A cysteine on a helix, with valine and alanine close by, marked a hydrophobic patch on the target, an ArsR family transcriptional regulator from Rhizobium. On one side lay a glycine-rich turn leading to an arginine, and on the other a helix mixing nonpolar and polar side chains. The binder was a nanobody. All structures and effects described here were computed, so each verdict reflects a modelled interface and not a laboratory measurement.

Target sequence: MPDQATVDRFRVHDAAHYLRNMSHQTRLRIVCVLAGGERSVGELQDALDMPQAAVSQQLAKLRSGGIVTERRTGRQVYYRVIHSETIDLLQMLSGMFPAGDRGRS

Starting nanobody: QVQLVESGGALVQPGGSLRLSCAASGFTDGILIARWYRQAPGKEREWVAGMVDFIDFTSYEDSVKGRFTISRDDARNTVYLQMNSLKPEDTAVYYCNVAEGREYWGQGTQVTVSS

The two are predicted to dock like this:
Amino acid sequence: MPDQATVDRFRVHDAAHYLRNMSHQTRLRIVCVLAGGERSVGELQDALDMPQAAVSQQLAKLRSGGIVTERRTGRQVYYRVIHSETIDLLQMLSGMFPAGDRGRS
Amino acid sequence: QVQLVESGGALVQPGGSLRLSCAASGFTDGILIARWYRQAPGKEREWVAGMVDFIDFTSYEDSVKGRFTISRDDARNTVYLQMNSLKPEDTAVYYCNVAEGREYWGQGTQVTVSS
Repeated sequence: MPDQATVDRFRVHDAAHYLRNMSHQTRLRIVCVLAGGERSVGELQDALDMPQAAVSQQLAKLRSGGIVTERRTGRQVYYRVIHSETIDLLQMLSGMFPAGDRGRS
Repeated sequence: QVQLVESGGALVQPGGSLRLSCAASGFTDGILIARWYRQAPGKEREWVAGMVDFIDFTSYEDSVKGRFTISRDDARNTVYLQMNSLKPEDTAVYYCNVAEGREYWGQGTQVTVSS
């Protein structure tokens, strides 16, 4: 047994579950697109060049993981990121893994 | 202190153009995710345009596609909304929105398109 145990001051298990639900290339891309504003499934299909079934499947996982939620306006369903802190996480990740040689110039 | 200051709102004739600016201060990093919203009298605030720099993605509400352009000037830490072919339906208070741990909003800038 360790000499001392840590004391959790946040819900570590829920945070781990949240991160697991973001740890997929397509789901991460969906969240990035939604960071710019609410989108329907059709708009996400267009933005990601993906079939409806694939997008809908990944949205269901993001919703069950507490990352996105839906809002109904008439016949349209729009998805949005629940926590603005998720947007900060995306920005942090973009700095850790920049495209191309930006950090080497 | 994070601050957003919008400017550029004016009274213009239909078919005219305006460029809205959103100057950000108090940010340690550049603006990578930004959004514009608008609120017409008696209506709810609605999303107009969004920018996500690190996936090179801009997006627009259907009624403004082809007429409005969101952009960023890294050197000035400023987000723009270029509005062309303005219509009376575009009359609204326009708000800049940036999220960093919480949402930050400017006070808005009035755009009036008079027929």

Numbering ran sequentially along each chain, without an antibody scheme. In the starting model, the binder's CDR2 covered the patch around target C32, its framework W47 lay against the turn at target G36 and G37, and CDR1 and CDR3 reached the helix bearing target I87 and Q91. Each variant was made from and compared with the incumbent, the best design up to that point.

F57V was predicted to be deleterious. In CDR2, F57 had rested on target V33 and A47, and with valine the nanobody could not be placed reliably. A short, branched side chain probably could not span the distance that the ring had covered.

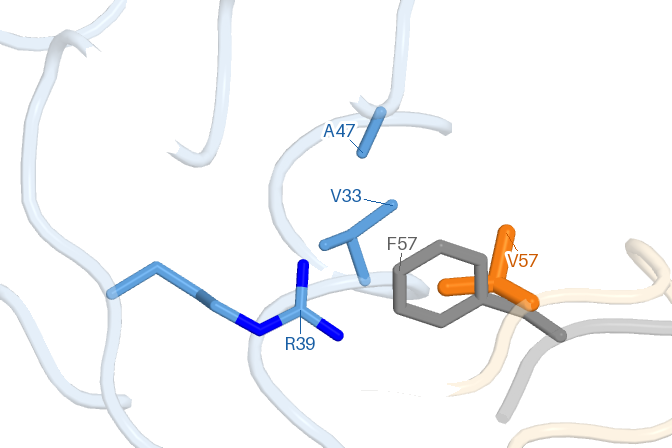
F57V is shown near target V33, R39 and A47, with the old side chain gray, the new one orange and target residues blue. Each close-up shows one of several predicted models, with close polar atoms joined by dashes; the description keeps to bonds found in a majority of the models.

R35T+F57M came out far behind in the prediction. R35 in CDR1 had hydrogen-bonded to the backbone of target A35 and leaned on target G36, while F57 had supplied the ring against target V33 and A47. No dependable binding mode emerged, and the loss could not be assigned to either mutation alone.

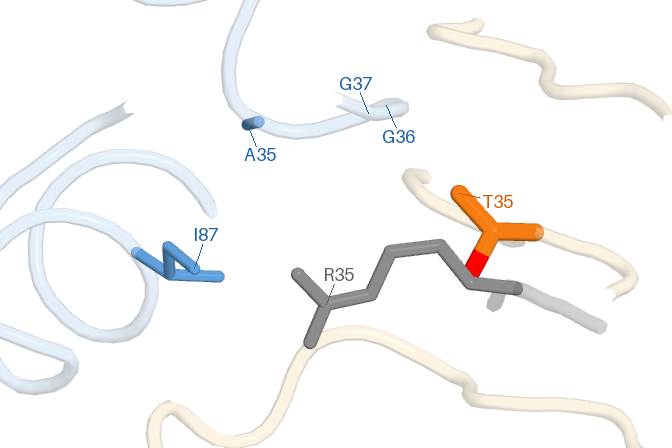
R35T is shown with target A35, G36, G37 and I87.

A99N was predicted to be beneficial and became the incumbent. This CDR3 alanine had touched only target I87. Asparagine kept that contact and also packed against and hydrogen-bonded to target D88, while binder E100 gained a hydrogen bond to target Q91. An amide can donate a hydrogen bond to a carboxylate, which plausibly suited a spot where nonpolar and acidic residues met.

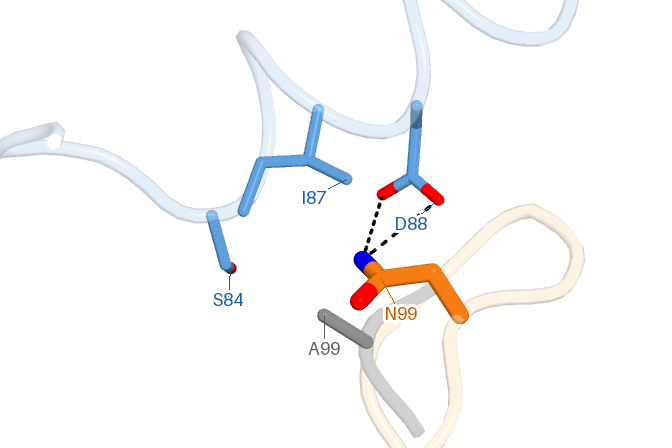
A99N is shown beside target S84, I87 and D88.

For F54W, the predicted effect was strongly negative. F54 in CDR2 had sat among target C32, L90, Q91 and S94, and the tryptophan variant yielded no trustworthy complex. The space between these helices may have been too tight for the larger indole.

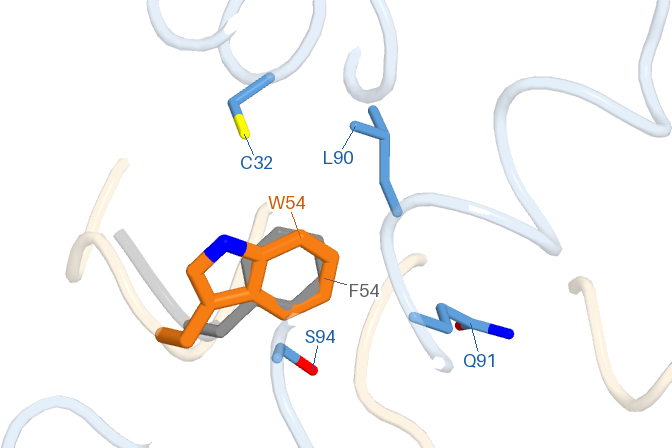
F54W is shown among target C32, L90, Q91 and S94.

D29S+F54M came out ahead in the prediction, and both mutations were carried forward. Position 29 in CDR1 had no persistent contact with the target before or after. M54 retained target L90, Q91 and S94 but left target C32, which binder V52 picked up in place of target A35. Binder I33 gained packing and a backbone hydrogen bond with target Q91, as binder L32 and E100 lost their contacts with it. Flexible methionine may have let its neighbors settle more comfortably, although a contribution from removing the charge at 29 could not be excluded.

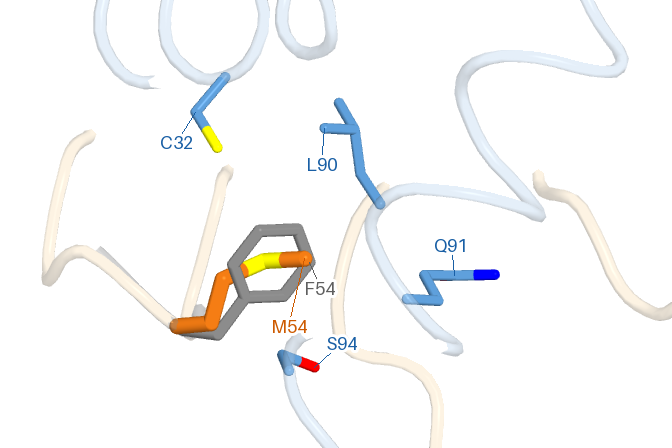
F54M is shown with target C32, L90, Q91 and S94.

I33V was predicted to be neutral and was not kept. Like isoleucine, valine at this CDR1 position lay against target A35, I87 and Q91. The backbone hydrogen bond to target Q91 disappeared, but binder L32 regained target Q91 and binder V52 regained target A35. A slightly smaller beta-branched residue apparently served about as well.

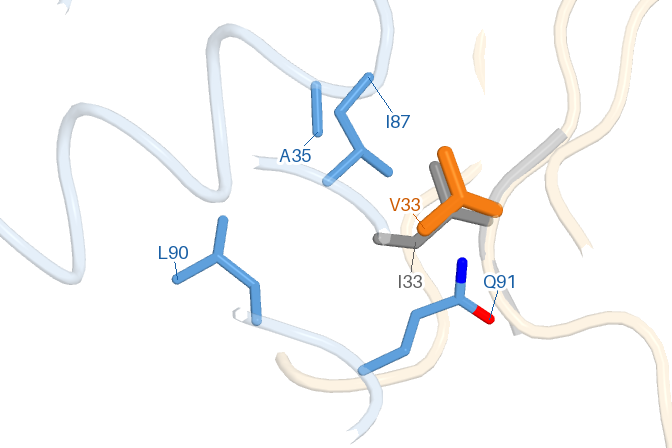
I33V is shown near target A35, I87, L90 and Q91.

F57Y had a positive predicted effect and joined the incumbent. Tyrosine covered target V33 and A47 just as phenylalanine had, while binder R35 lost its hydrogen bond to the backbone of target A35. These contacts did not explain the gain. The hydroxyl may have suited the polar surroundings near target R39 and E43, though no new bond appeared.

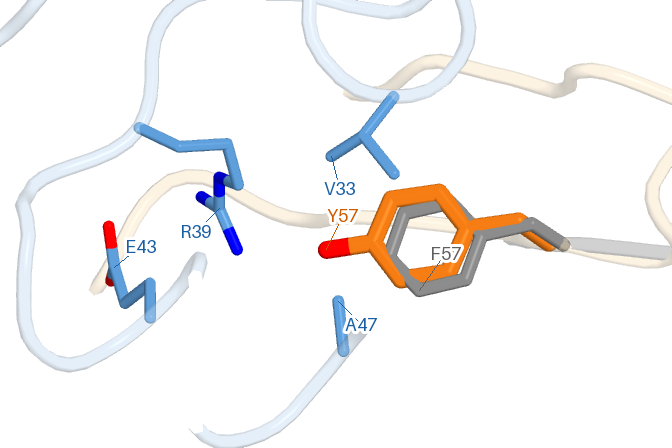
F57Y is shown alongside target V33, R39, E43 and A47.

N99Q came out behind in the prediction. In the incumbent, N99 by now packed against target I87 and D88, hydrogen-bonded to target D88 and the backbone of target S84, and used its own backbone to bond to target Q91. Glutamine preserved those bonds but lost the packing against target D88. Binder I33 also lost target I87 and its bond to target Q91, and binder E103 left target S84. The extra methylene seemed to disturb nearby packing, a cost not offset by the restored bond from binder R35 to target A35 or a new salt bridge between binder K65 and target E43.

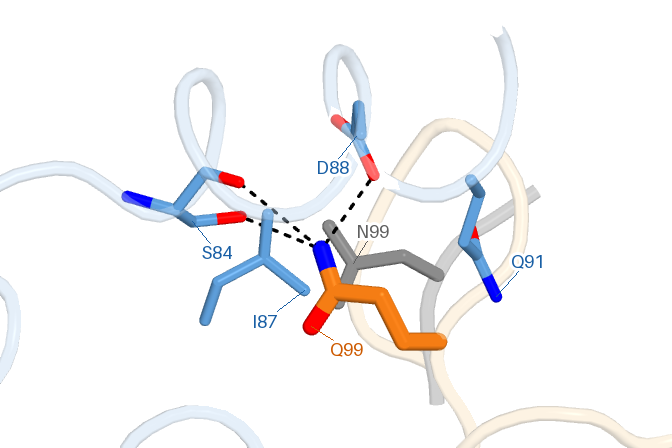
N99Q is shown with target S84, I87, D88 and Q91.

The predicted effect of I33L was negative. Leucine still reached target A35 and I87 but gave up both the packing and the backbone hydrogen bond with target Q91, although binder R35 recovered its bond to target A35. Since leucine matches isoleucine in size and valine had been tolerated, branching close to the backbone probably mattered more than volume.

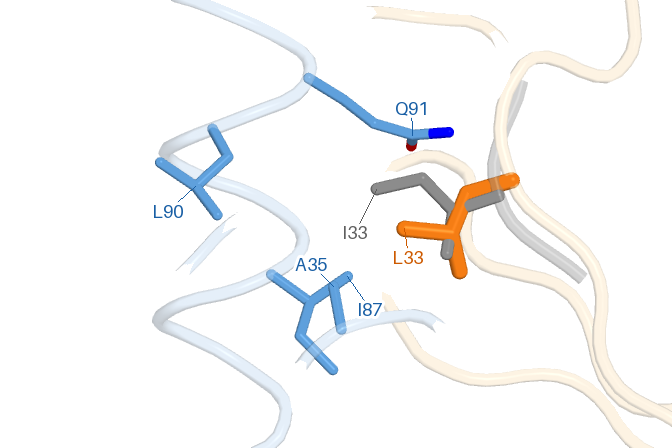
I33L is shown beside target A35, I87, L90 and Q91.

S59Y was predicted to be strongly deleterious. The small CDR2 serine had nestled against target R39, and tyrosine left the complex without a reliable arrangement. There was probably too little room for a ring beside the target's turn.

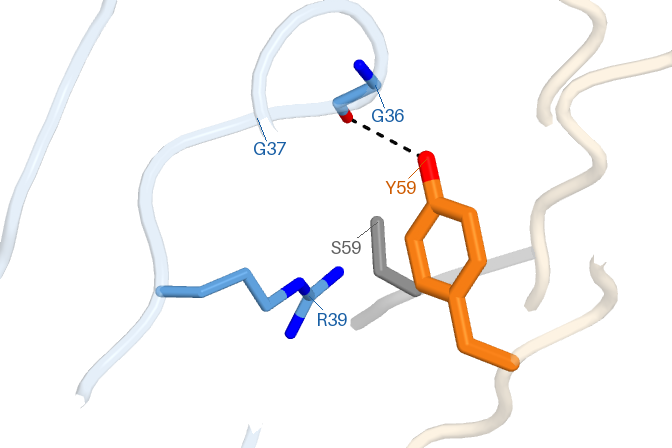
S59Y is shown near target G36, G37 and R39.

L32T came out level in the prediction, so the incumbent stood. In CDR1, L32 had only grazed target Q91 and S94, whereas threonine hydrogen-bonded to target Q91. A bond at the rim of an interface competes with water, which may be why it brought no net gain.

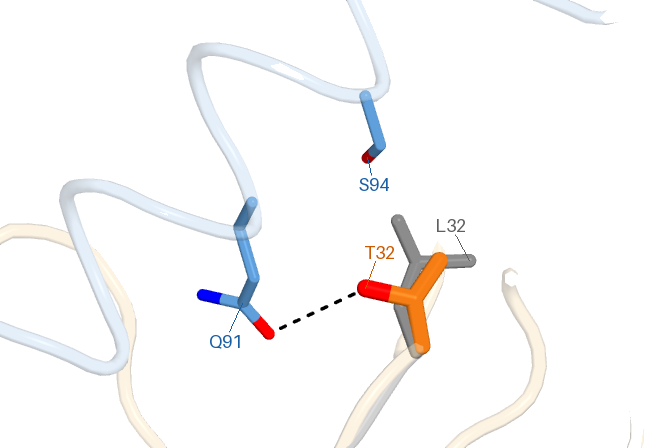
L32T is shown with target Q91 and S94.

G50D had a large negative predicted effect. G50 in CDR2 had just brushed target G36, and with aspartate no convincing placement was found. The light contact may have concealed a tight space, where a carboxylate would be crowded against the target backbone and stripped of water.

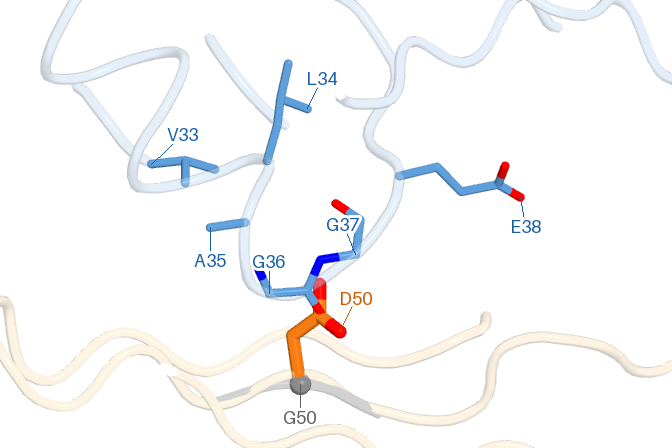
G50D is laid onto the earlier design's pose, next to target V33 through E38.

Y57H+E103F fell far behind in the prediction. Histidine kept target A47 but lost target V33. In CDR3, E103 had lain against target S84, whereas phenylalanine met target I87. Binder N99 lost its contact with target I87 and its bond to target S84, and binder I33 lost its bond to target Q91. The smaller, more polar ring at 57 and competition for target I87 were both plausible causes, but they were not separated.

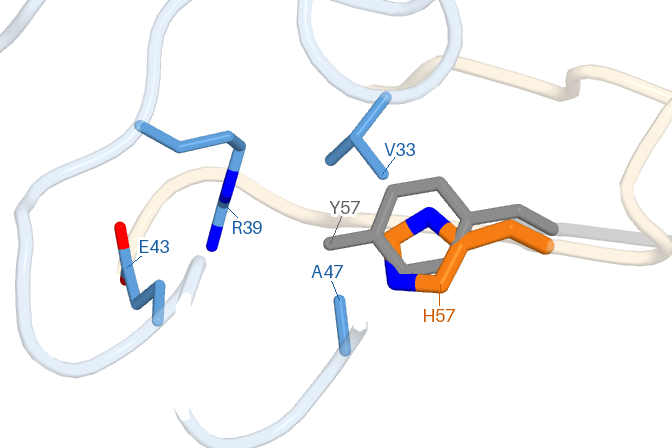
Y57H is shown near target V33, R39, E43 and A47.

I55L+Y57Q was predicted to be highly deleterious. Leucine at 55 in CDR2 preserved the contacts with target C32 and V33. Glutamine exchanged tyrosine's packing against target V33 and A47 for a hydrogen bond to the backbone of target A47, and binder Y60 lost its backbone bond to target R39. The contacts pointed toward the missing ring, though I55L was never tested alone.

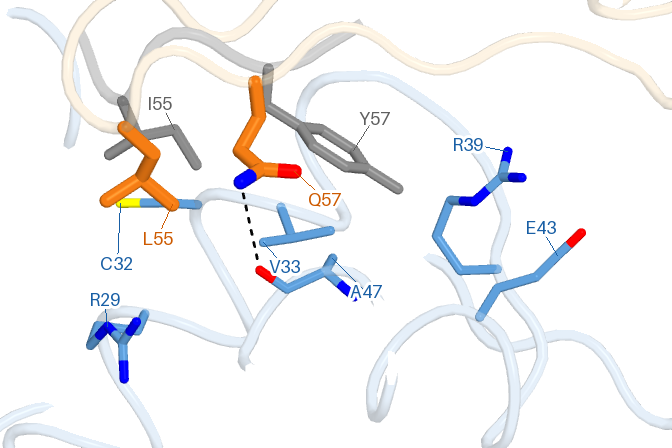
I55L+Y57Q is shown with target R29, C32, V33, R39, E43 and A47.

For Y57L+N99H, the predicted effect was strongly negative. Leucine held target V33 but no longer reached target A47. Histidine lay against target S84, I87 and D88 and still bonded to the aspartate, yet it lacked asparagine's bonds to target S84 and Q91. The backbone bonds from binder I33 and Y60 also went, while binder R35 and S59 gained bonds to target A35 and R39, respectively. Shorter reach at 57, added bulk at 99 or both could have been responsible.

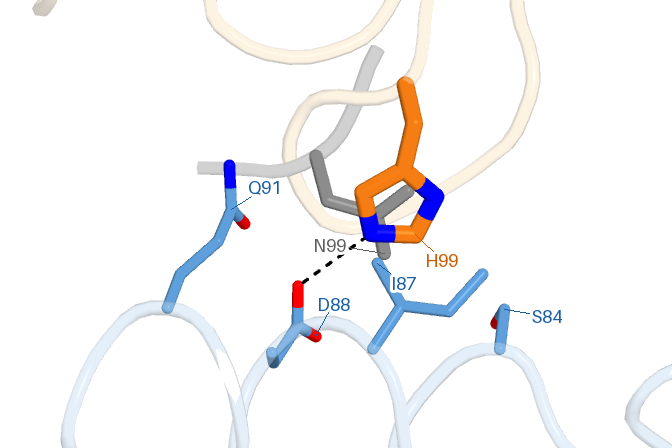
N99H is shown beside target S84, I87, D88 and Q91.

I33V, retried on the incumbent carrying Y57, was again predicted to be neutral. Valine maintained the packing against target A35, I87 and Q91 and this time kept the backbone hydrogen bond, while binder L32 gained contact with target Q91. Isoleucine stayed, but the result supported a preference for beta-branching here.

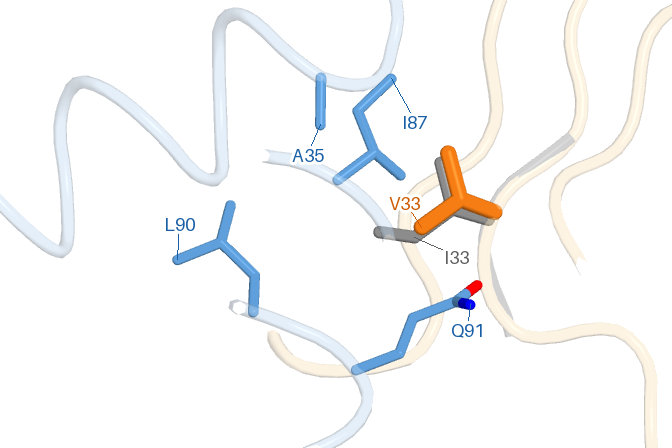
I33V is shown with target A35, I87, L90 and Q91.

N99I was predicted to be deleterious. Isoleucine fitted against target S84, I87 and D88 and retained the backbone bond to target Q91, but its hydrocarbon side chain could not replace the amide's bonds to target S84 and D88. Binder I33 also lost its bond to target Q91. Taken with alanine, glutamine and histidine, this suggested that position 99 needed both polarity and a compact shape.

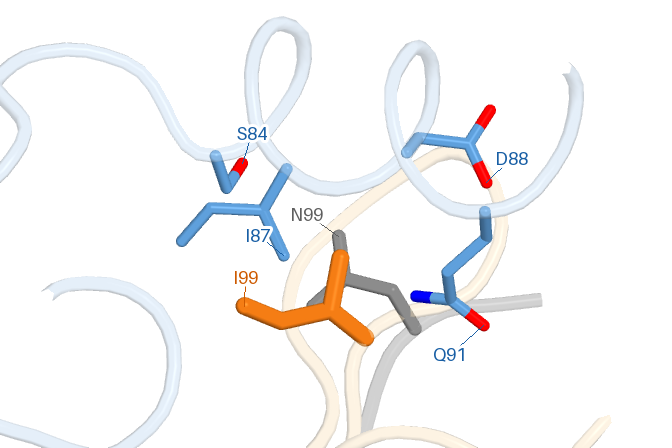
N99I is shown near target S84, I87, D88 and Q91.

L32F+R35I came out far behind in the prediction. Phenylalanine made fuller contact with target Q91 than leucine had, and isoleucine touched target G36 as arginine had. Around them, however, binder I33 lost target I87 and its bond to target Q91, and binder W47 lost its packing against target G36. Either mutation may have unsettled these neighbors despite making reasonable contacts itself.

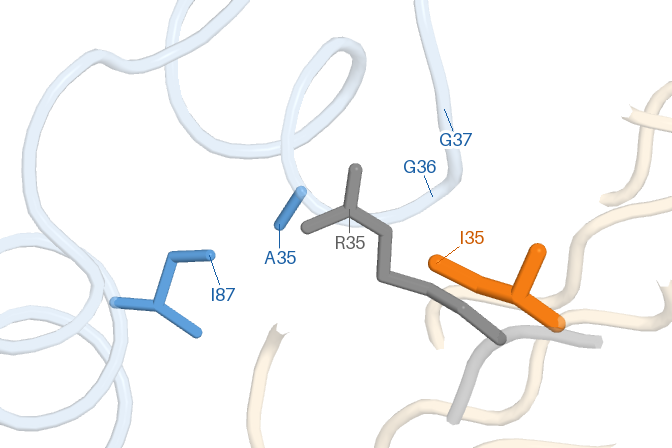
R35I is shown alongside target A35, G36, G37 and I87.

G50Y was predicted to be strongly deleterious. Where glycine had scarcely met target G36, tyrosine pressed against target G36 and R39 and hydrogen-bonded to target R39 and the backbone of target V33. The nanobody shifted, however, and binder I33 lost its hold on target Q91. As with aspartate, the likely problem was lack of room, and the new local contacts came at the expense of the wider fit.

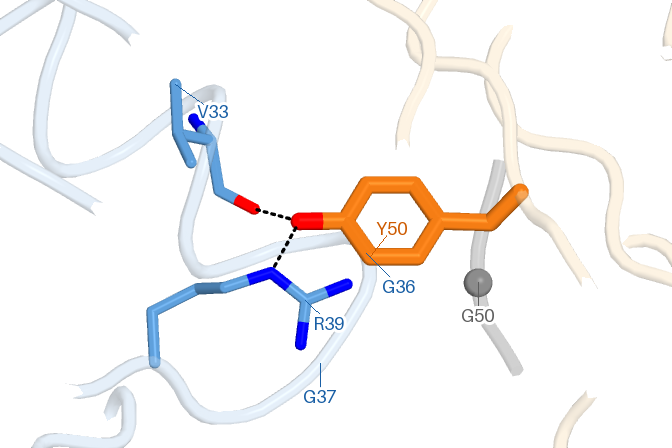
G50Y is shown with target V33, G36, G37 and R39.

The best design overall carried D29S+F54M+F57Y+A99N. It came out far ahead of the starting nanobody in the prediction, with a confidently modelled interface.

Final nanobody: QVQLVESGGALVQPGGSLRLSCAASGFTSGILIARWYRQAPGKEREWVAGMVDMIDYTSYEDSVKGRFTISRDDARNTVYLQMNSLKPEDTAVYYCNVNEGREYWGQGTQVTVSS

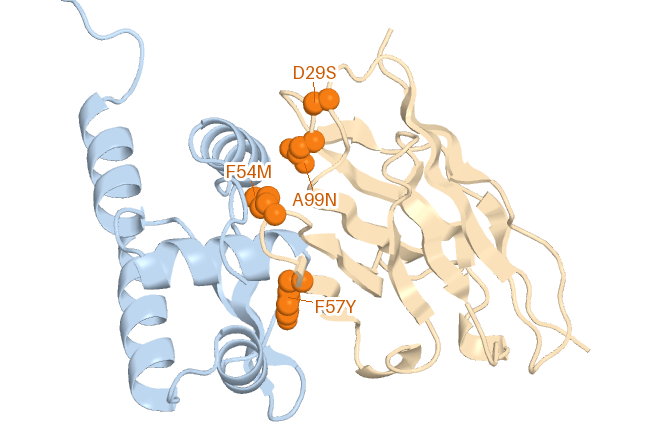
The whole final complex is shown with the target pale blue, the binder pale orange and the side chains of D29S+F54M+F57Y+A99N as orange spheres.

Against this target, the predictions favored a hydrophobic CDR2, with binder V52, I55 and Y57 spread over target C32, V33, A35 and A47. Position 57 did best with a six-membered aromatic ring, tyrosine ahead of phenylalanine. Position 54, facing target L90, Q91 and S94, accepted phenylalanine or methionine, though methionine's advantage was seen only alongside D29S. Along the same target helix, the predictions preferred beta-branched isoleucine or valine at binder position 33, and a compact asparagine at 99 to bond with target S84 and D88.

At the turn from target G36 to R39, the favored design lay close, using binder R35, W47 and the Y60 backbone, with small residues at 50 and 59. W47 and Y60 were never varied, and R35 was replaced only in paired mutations, so their side-chain requirements remained less certain. The changes to avoid, by these predictions, were tryptophan at 54, leucine at 33, smaller side chains at 57, longer or nonpolar ones at 99, and added bulk at 50 or 59, even when it offered new hydrogen bonds.